Nanobody substitutions against a nuclear transport factor 2 family protein

The target is a nuclear transport factor 2 family protein from Sphingomonadaceae.

Target sequence: MSEDHILDRFFNSMQGCRTDIVRECLTEDAIVWHSFDRVAMTPDDVVKSWEAIAARYTETSVTDIRRQTTPTGFVQQHLFVVRAGDGPRKAWPVCVVVQIADGRIARLDEYIDLSGGFEPAEGDLVTPGL

Starting nanobody, numbered sequentially: QVQLQESGGGLVQAGGSLRLSCTVSGRIDFNYIMGWFRQAAGKGREFVAAMYWRGGRAYHTDSVKGRFTISKDSAKNTMYLQMNSLKPEDTAVYYCAHGFSLGDPSNDEDYYNWGQGTQVTVSS

Nothing here was measured: every structure and every effect on binding is a model's prediction.

1. The starting nanobody is the first reference. In it, Asp29 in CDR1 grazes target Ala52, and Gly55 in CDR2 grazes target Asp37 and Val39. What follows from Asp29 to Asn with Gly55 to Asp? Prediction: a loss, with no reliable pose. A carboxylate near target Asp37 might be repelled, but neither substitution is tested alone.

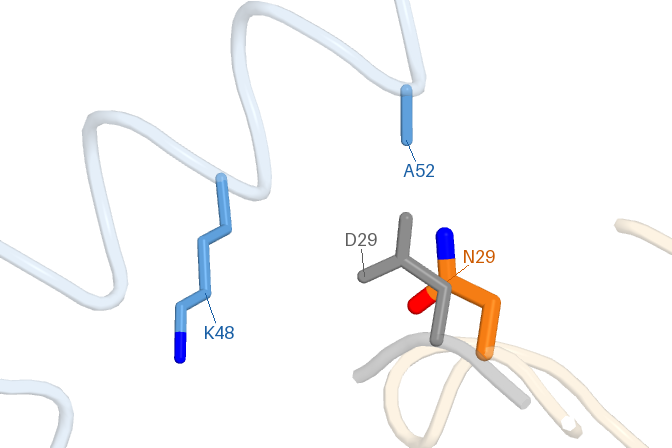
Asp29 to Asn, overlaid on the reference pose near target Lys48 and Ala52, with the old side chain gray, the new orange and target residues blue. Only one of the repeated predictions is pictured each time, with dashes for its possible hydrogen bonds; the description keeps to bonds found in a majority of the models.

2. Binder Arg57 in CDR2 hydrogen-bonds to the backbone of target Ser35 and Phe36 and rests against the like-charged Arg38. How does Arg57 to Ile fare? Prediction: the mutant binds more weakly and cannot be placed confidently. Isoleucine removes the repulsion but cannot make those hydrogen bonds, which may matter in this particular background.

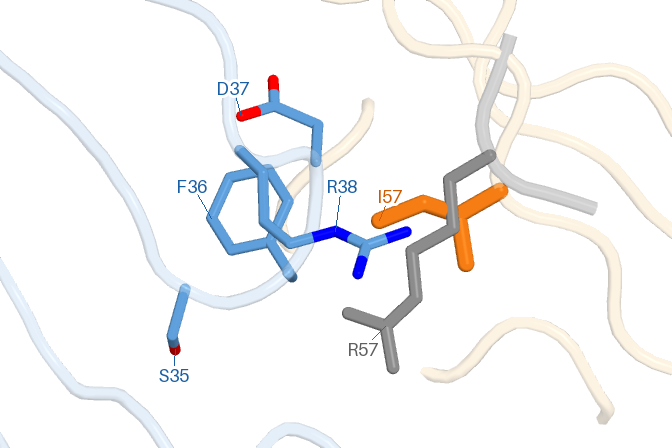
Arg57 to Ile beside target Ser35, Phe36, Asp37 and Arg38.

3. Binder Tyr52 in CDR2 lies against target Phe36 and Asp37. What does Tyr52 to His do? Prediction: a loss, and the pose becomes uncertain. The smaller, more polar ring probably covers Phe36 less well.

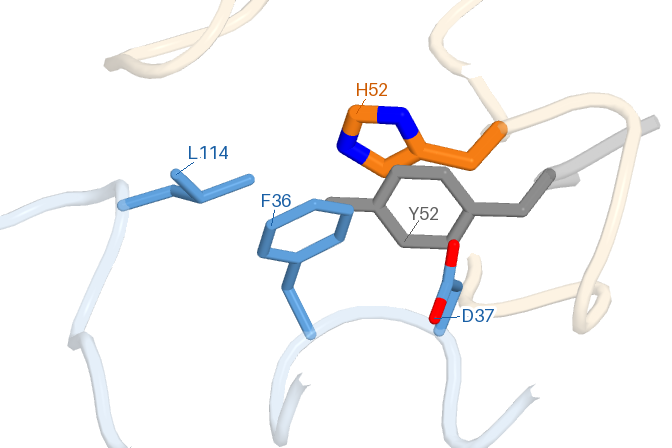
Tyr52 to His near target Phe36, Asp37 and Leu114.

4. Binder Ser101 in CDR3 only brushes target Phe36 and Leu114. What is the effect of Ser101 to Met? Prediction: a gain, making this mutant the reference. Methionine reaches target Ser49 and Ile53, and its flexible, nonpolar chain plausibly fills space that serine left empty. Binder Asn31 also switches from target Ser49 to Asp37, while binder Arg54 moves its salt bridge from Asp37 to Asp45.

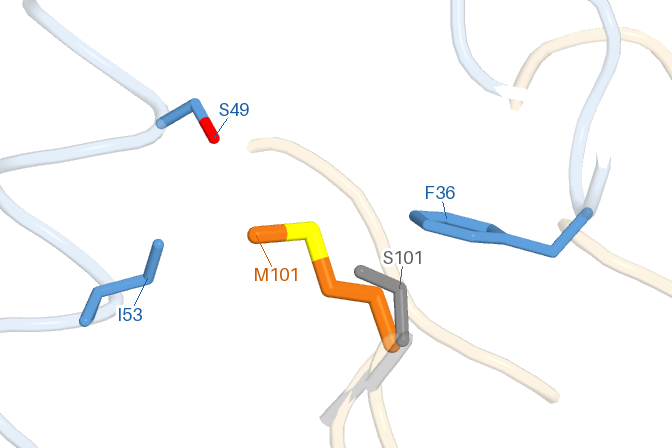
Ser101 to Met with target Phe36, Ser49 and Ile53.

5. Binder Phe30 covers target Met41, Asp45, Lys48 and Ser49, and binder Phe100 covers Ala52, Ile53, Arg56 and Tyr57. Binder Arg57 bonds to the target's Ser35 backbone. What happens with Phe30 to Leu, Arg57 to Gln and Phe100 to Leu? Prediction: a large loss, leaving no dependable pose. Leucine may be too small to replace the rings along the target's helical surface, though the glutamine could share the blame.

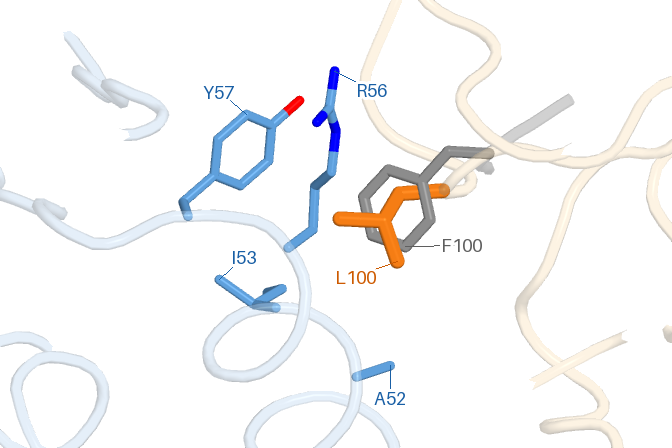
Phe100 to Leu against target Ala52, Ile53, Arg56 and Tyr57.

6. In CDR3, Leu102 touches target Phe36, Gly103 skims Leu114, and Asp104 meets Ser115. What comes of Leu102 to Met, Gly103 to Thr and Asp104 to Gly? Prediction: weaker binding. Methionine trades Phe36 for target Phe80, Trp92, Ile112 and Leu114, while the other two positions make no lasting contact. Moving a glycine along the loop may disturb its shape enough to outweigh the new packing.

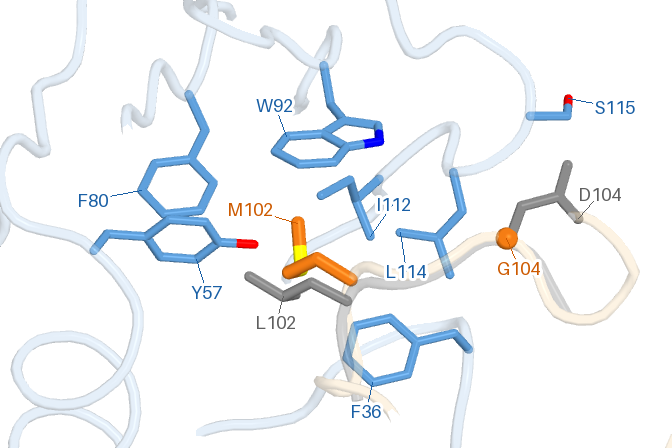
Leu102 to Met and Asp104 to Gly, with target residues including Phe36, Phe80, Trp92 and Ser115.

7. Binder Tyr59 in CDR2 hydrogen-bonds to the backbone of target Phe36. How does Tyr59 to Ile compare? Prediction: essentially no change, so the reference stays. Isoleucine makes no persistent contact, but binder Arg57 shifts its backbone bond from target Ser35 to Phe36, perhaps compensating.

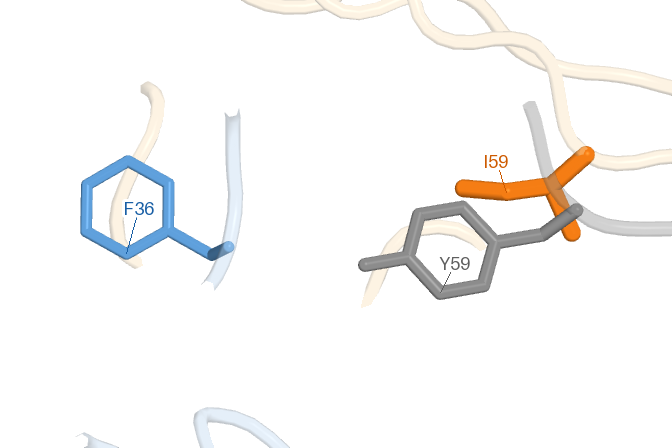
Tyr59 to Ile near target Phe36.

8. Binder Gly55 lies near target Asp37 and Val39, Arg57 bonds to the Ser35 backbone, and Met101 sits on Ser49 and Ile53. What do Gly55 to Arg, Arg57 to Ser and Met101 to His produce? Prediction: the mutant binds much more weakly, with no trustworthy pose. Crowding at position 55 and poorer nonpolar packing at 101 are both plausible, but the effects cannot be separated.

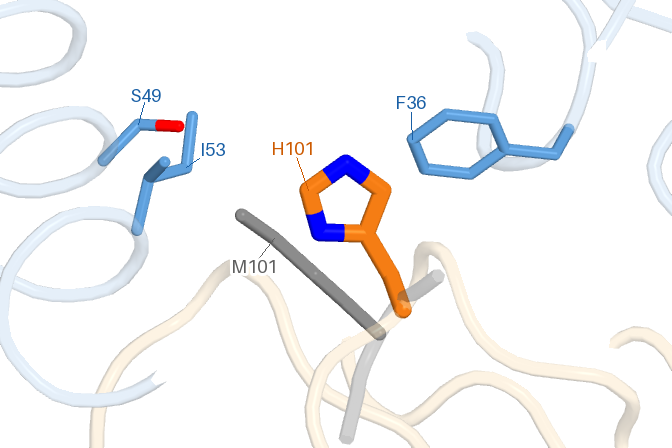
Met101 to His with target Phe36, Ser49 and Ile53.

9. Binder Phe30 spans target Met41, Asp45, Lys48 and Ser49, Asn31 hydrogen-bonds to Asp37, and Tyr112 in CDR3 leans on Arg56. What results from Phe30 to Trp, Asn31 to Ser and Tyr112 to Asp? Prediction: tighter binding, and all three enter the reference. Tryptophan rests on target Lys48 and Ser49, serine has no steady partner, and aspartate forms a salt bridge with Arg56. That charge pair is a likely contributor, although it is not tested alone.

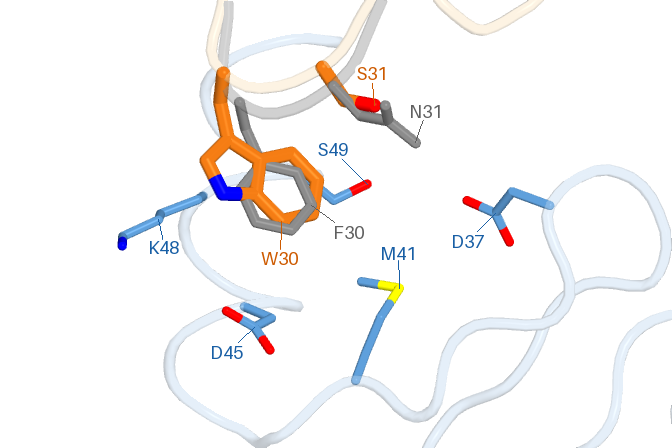
Phe30 to Trp and Asn31 to Ser near target Asp37, Met41, Asp45, Lys48 and Ser49.

10. Binder Asp110 in CDR3 forms a salt bridge with target Lys90. What does Asp110 to Trp bring? Prediction: a large loss. Tryptophan lies against target Lys90 and Trp92, and binder Leu102 picks up Phe80, but the salt bridge is gone and binder Met101 leaves Ile53. Charge pairing appears to be worth more here than aromatic bulk.

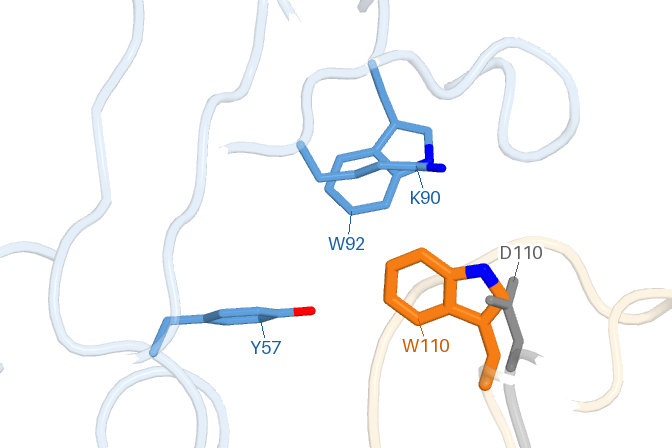
Asp110 to Trp with target Tyr57, Lys90 and Trp92.

11. Binder Arg54 in CDR2 now rests on target Val39. What follows from Arg54 to Val? Prediction: much weaker binding. Valine still touches Val39, while binder Met101 slips from target Ile53 to Phe36 and Leu102 reaches Phe80. The local contacts do not explain so large a drop, but arginine's charge may help near the acidic Asp37 and Asp45, its earlier partners.

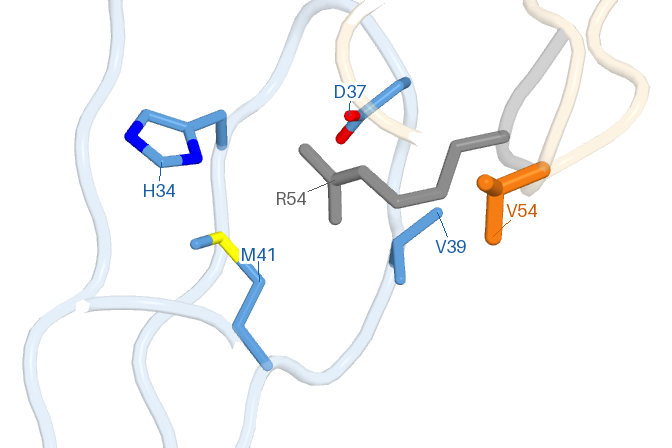
Arg54 to Val near target His34, Asp37, Val39 and Met41.

12. Binder Arg57 bonds to the target's Ser35 backbone and lies along Asp37 and Arg38, while binder Gly103 skims Leu114. How do Arg57 to His and Gly103 to Asp fare? Prediction: about the same binding, and neither is kept. Histidine retains the packing without the backbone bond or the repulsion, and aspartate pairs with target Arg56. Binder Phe100 loses target Tyr57, and Leu102 exchanges Trp92 for Ile53 and Phe80, so gains and losses may cancel.

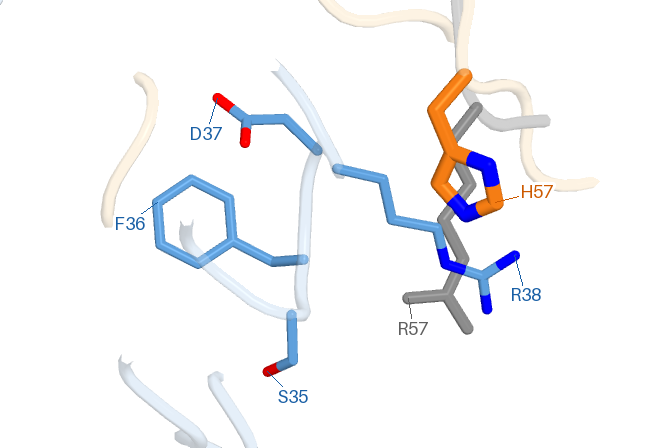
Arg57 to His beside target Ser35, Phe36, Asp37 and Arg38.

13. Binder Ser31 and Gly99 have no steady target partners, and Arg57 still lies along target Asp37 and Arg38, bonded to the Ser35 backbone. What happens with Ser31 to Asn, Arg57 to Ile and Gly99 to Ala? Prediction: a gain, giving a new reference. Asparagine restores the hydrogen bond to Asp37, isoleucine keeps the packing without the charge repulsion, and alanine stays clear of the target. Binder Trp30 leaves target Ser49 for Val39 and a hydrogen bond to Asp45, and Leu102 gains Ile53. Isoleucine alone gave a predicted loss in mutant 2, so its value seems to depend on the surrounding sequence.

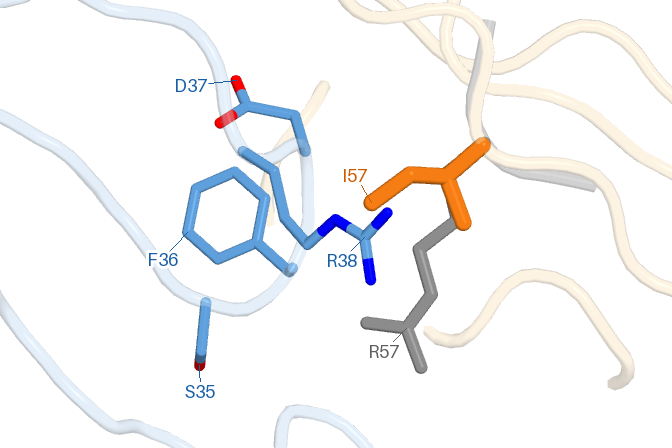
Arg57 to Ile with target Ser35, Phe36, Asp37 and Arg38.

14. Neither Ile28 nor Tyr32 in CDR1 holds a steady contact with the target. What do Ile28 to Leu and Tyr32 to Phe do? Prediction: the mutant binds more tightly and becomes the reference. The new residues also stay off the target, so contacts do not explain the gain. They might help shape the loop that carries Trp30 and Asn31.

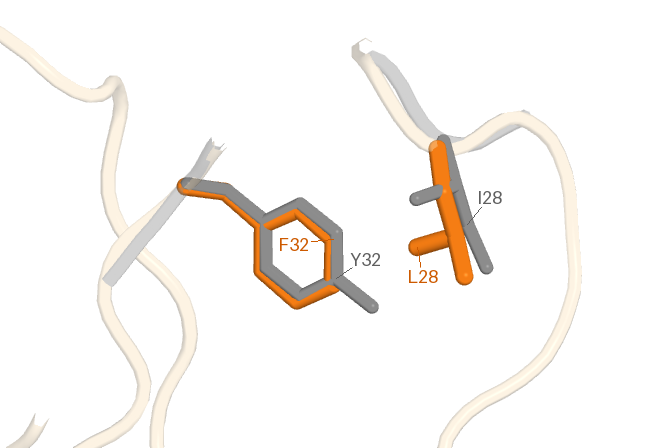
Ile28 to Leu and Tyr32 to Phe, with no target residue close enough to draw.

15. Binder Gly55 still grazes target Asp37 and Val39. What is the effect of Gly55 to Ala? Prediction: a loss, even though the added methyl group meets Asp37. The loop may need a backbone shape that glycine adopts most easily, or there may be little room for a side chain.

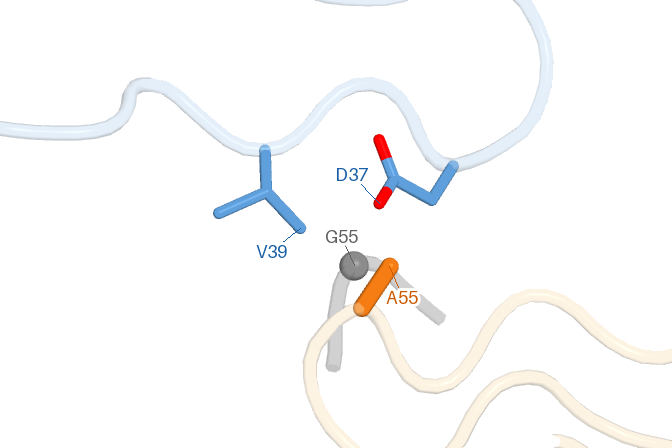
Gly55 to Ala near target Asp37 and Val39.

16. Binder Trp30 covers target Val39, Met41, Asp45 and Lys48 and hydrogen-bonds to Asp45. Binder Asn31 bonds to Asp37, and Tyr52 lies on Phe36 and Asp37. What comes of Trp30 to Met, Asn31 to Lys and Tyr52 to Phe? Prediction: weaker binding. Lysine forms a salt bridge with Asp37 and a hydrogen bond to target His34, and phenylalanine adds target Leu114. Methionine, however, gives up Val39 and the Asp45 bond, while binder Asp29 loses Ala52 and Leu102 loses Ile53. These losses may outweigh the additions.

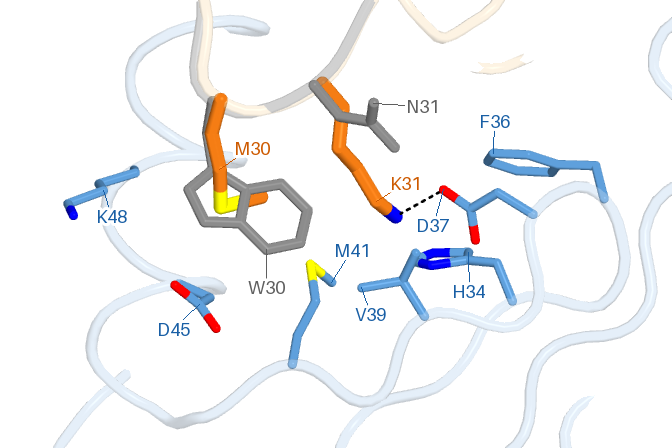
Trp30 to Met and Asn31 to Lys, with target residues including His34, Asp37, Val39 and Asp45.

17. Binder Trp30 keeps those same contacts, Gly55 borders target Asp37, and Met101 rests on Ser49 and Ile53. How do Trp30 to Tyr, Gly55 to Ser and Met101 to Ile compare? Prediction: a loss. Tyrosine preserves the bond to target Asp45 but misses Val39, and serine bonds to the Asp37 backbone. Isoleucine moves to Phe36, while binder Leu102 loses both Phe36 and Ile53. Poorer coverage of Ile53 and the replaced glycine are both possible causes.

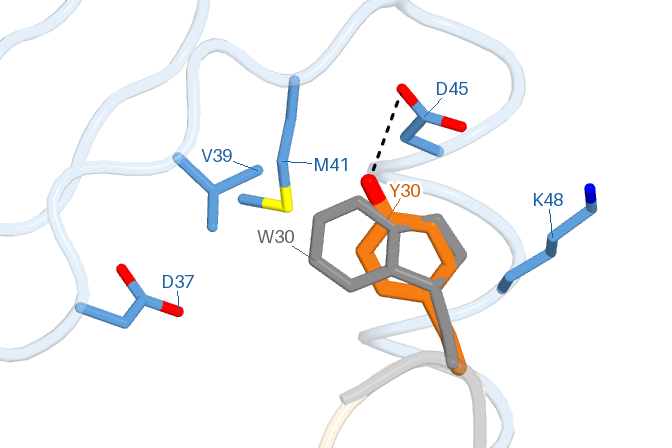
Trp30 to Tyr near target Asp37, Val39, Met41, Asp45 and Lys48.

18. Binder Phe100 covers target Ala52, Ile53, Arg56 and Tyr57, Leu102 touches Phe36 and Ile53, and Asp104 meets Ser115. What results from Phe100 to Asp, Leu102 to Phe and Asp104 to Phe? Prediction: a large loss. Asp100 pairs with target Arg56 and hydrogen-bonds to Tyr57, Phe102 extends to Phe80, Trp92, Ile112 and Leu114, and Phe104 adds Leu114. Yet position 100 abandons Ala52 and Ile53, and binder Met101 is displaced from Ser49 and Ile53. New contacts apparently cannot replace that nonpolar cover on the helix, though no substitution is isolated.

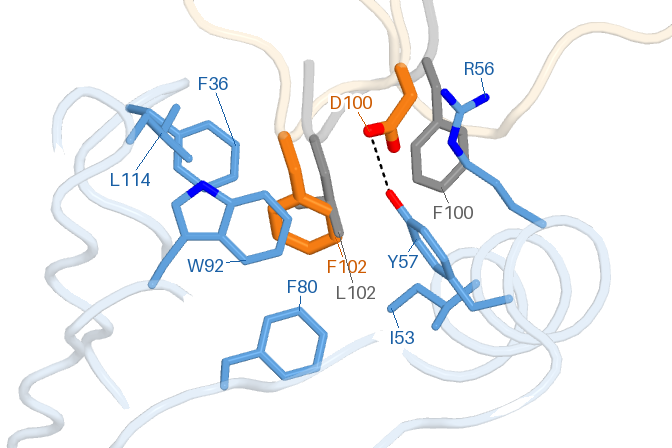
Leu102 to Phe and Phe100 to Asp, with target residues including Phe36, Ile53, Arg56, Tyr57 and Trp92.

The best design is mutant 14, which has a confidently modelled interface and is predicted to bind much more tightly than the starting nanobody. It carries Ile28 to Leu, Phe30 to Trp, Tyr32 to Phe, Arg57 to Ile, Gly99 to Ala, Ser101 to Met and Tyr112 to Asp.

Final sequence: QVQLQESGGGLVQAGGSLRLSCTVSGRLDWNFIMGWFRQAAGKGREFVAAMYWRGGIAYHTDSVKGRFTISKDSAKNTMYLQMNSLKPEDTAVYYCAHAFMLGDPSNDEDYDNWGQGTQVTVSS

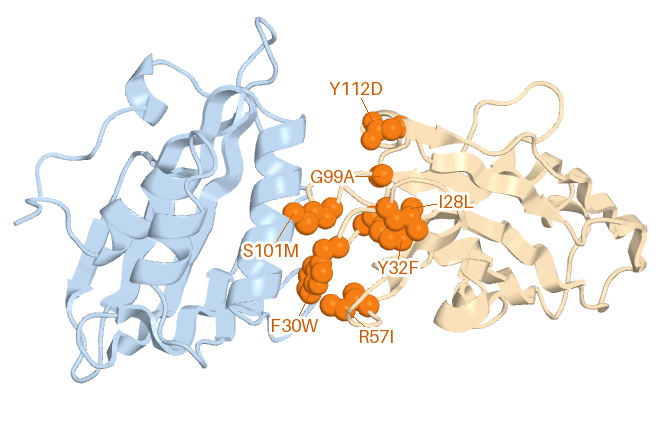
The final complex, with the target pale blue, the binder pale orange and side chains that differ from the start as orange spheres.

The predictions favor a nonpolar CDR3 core of Phe100, Met101 and Leu102 around target Ile53 and its neighbors, flanked by Asp110 and Asp112 pairing with target Lys90 and Arg56. In CDR1, they favor a large aromatic at position 30 over target Met41, Asp45 and Lys48, with Asn31 bonding to Asp37, and Leu28 and Phe32 off the interface. In CDR2, they favor Tyr52 against target Phe36, along with Arg54 and Gly55, while position 57 accepts isoleucine only in a suitable background.

They argue against removing the charge at binder positions 54 or 110, adding a side chain at 55, or putting histidine at 52. Combinations that shrink the aromatics at 30 or 100, or trade packing on target Ile53 for contacts elsewhere, are also best avoided.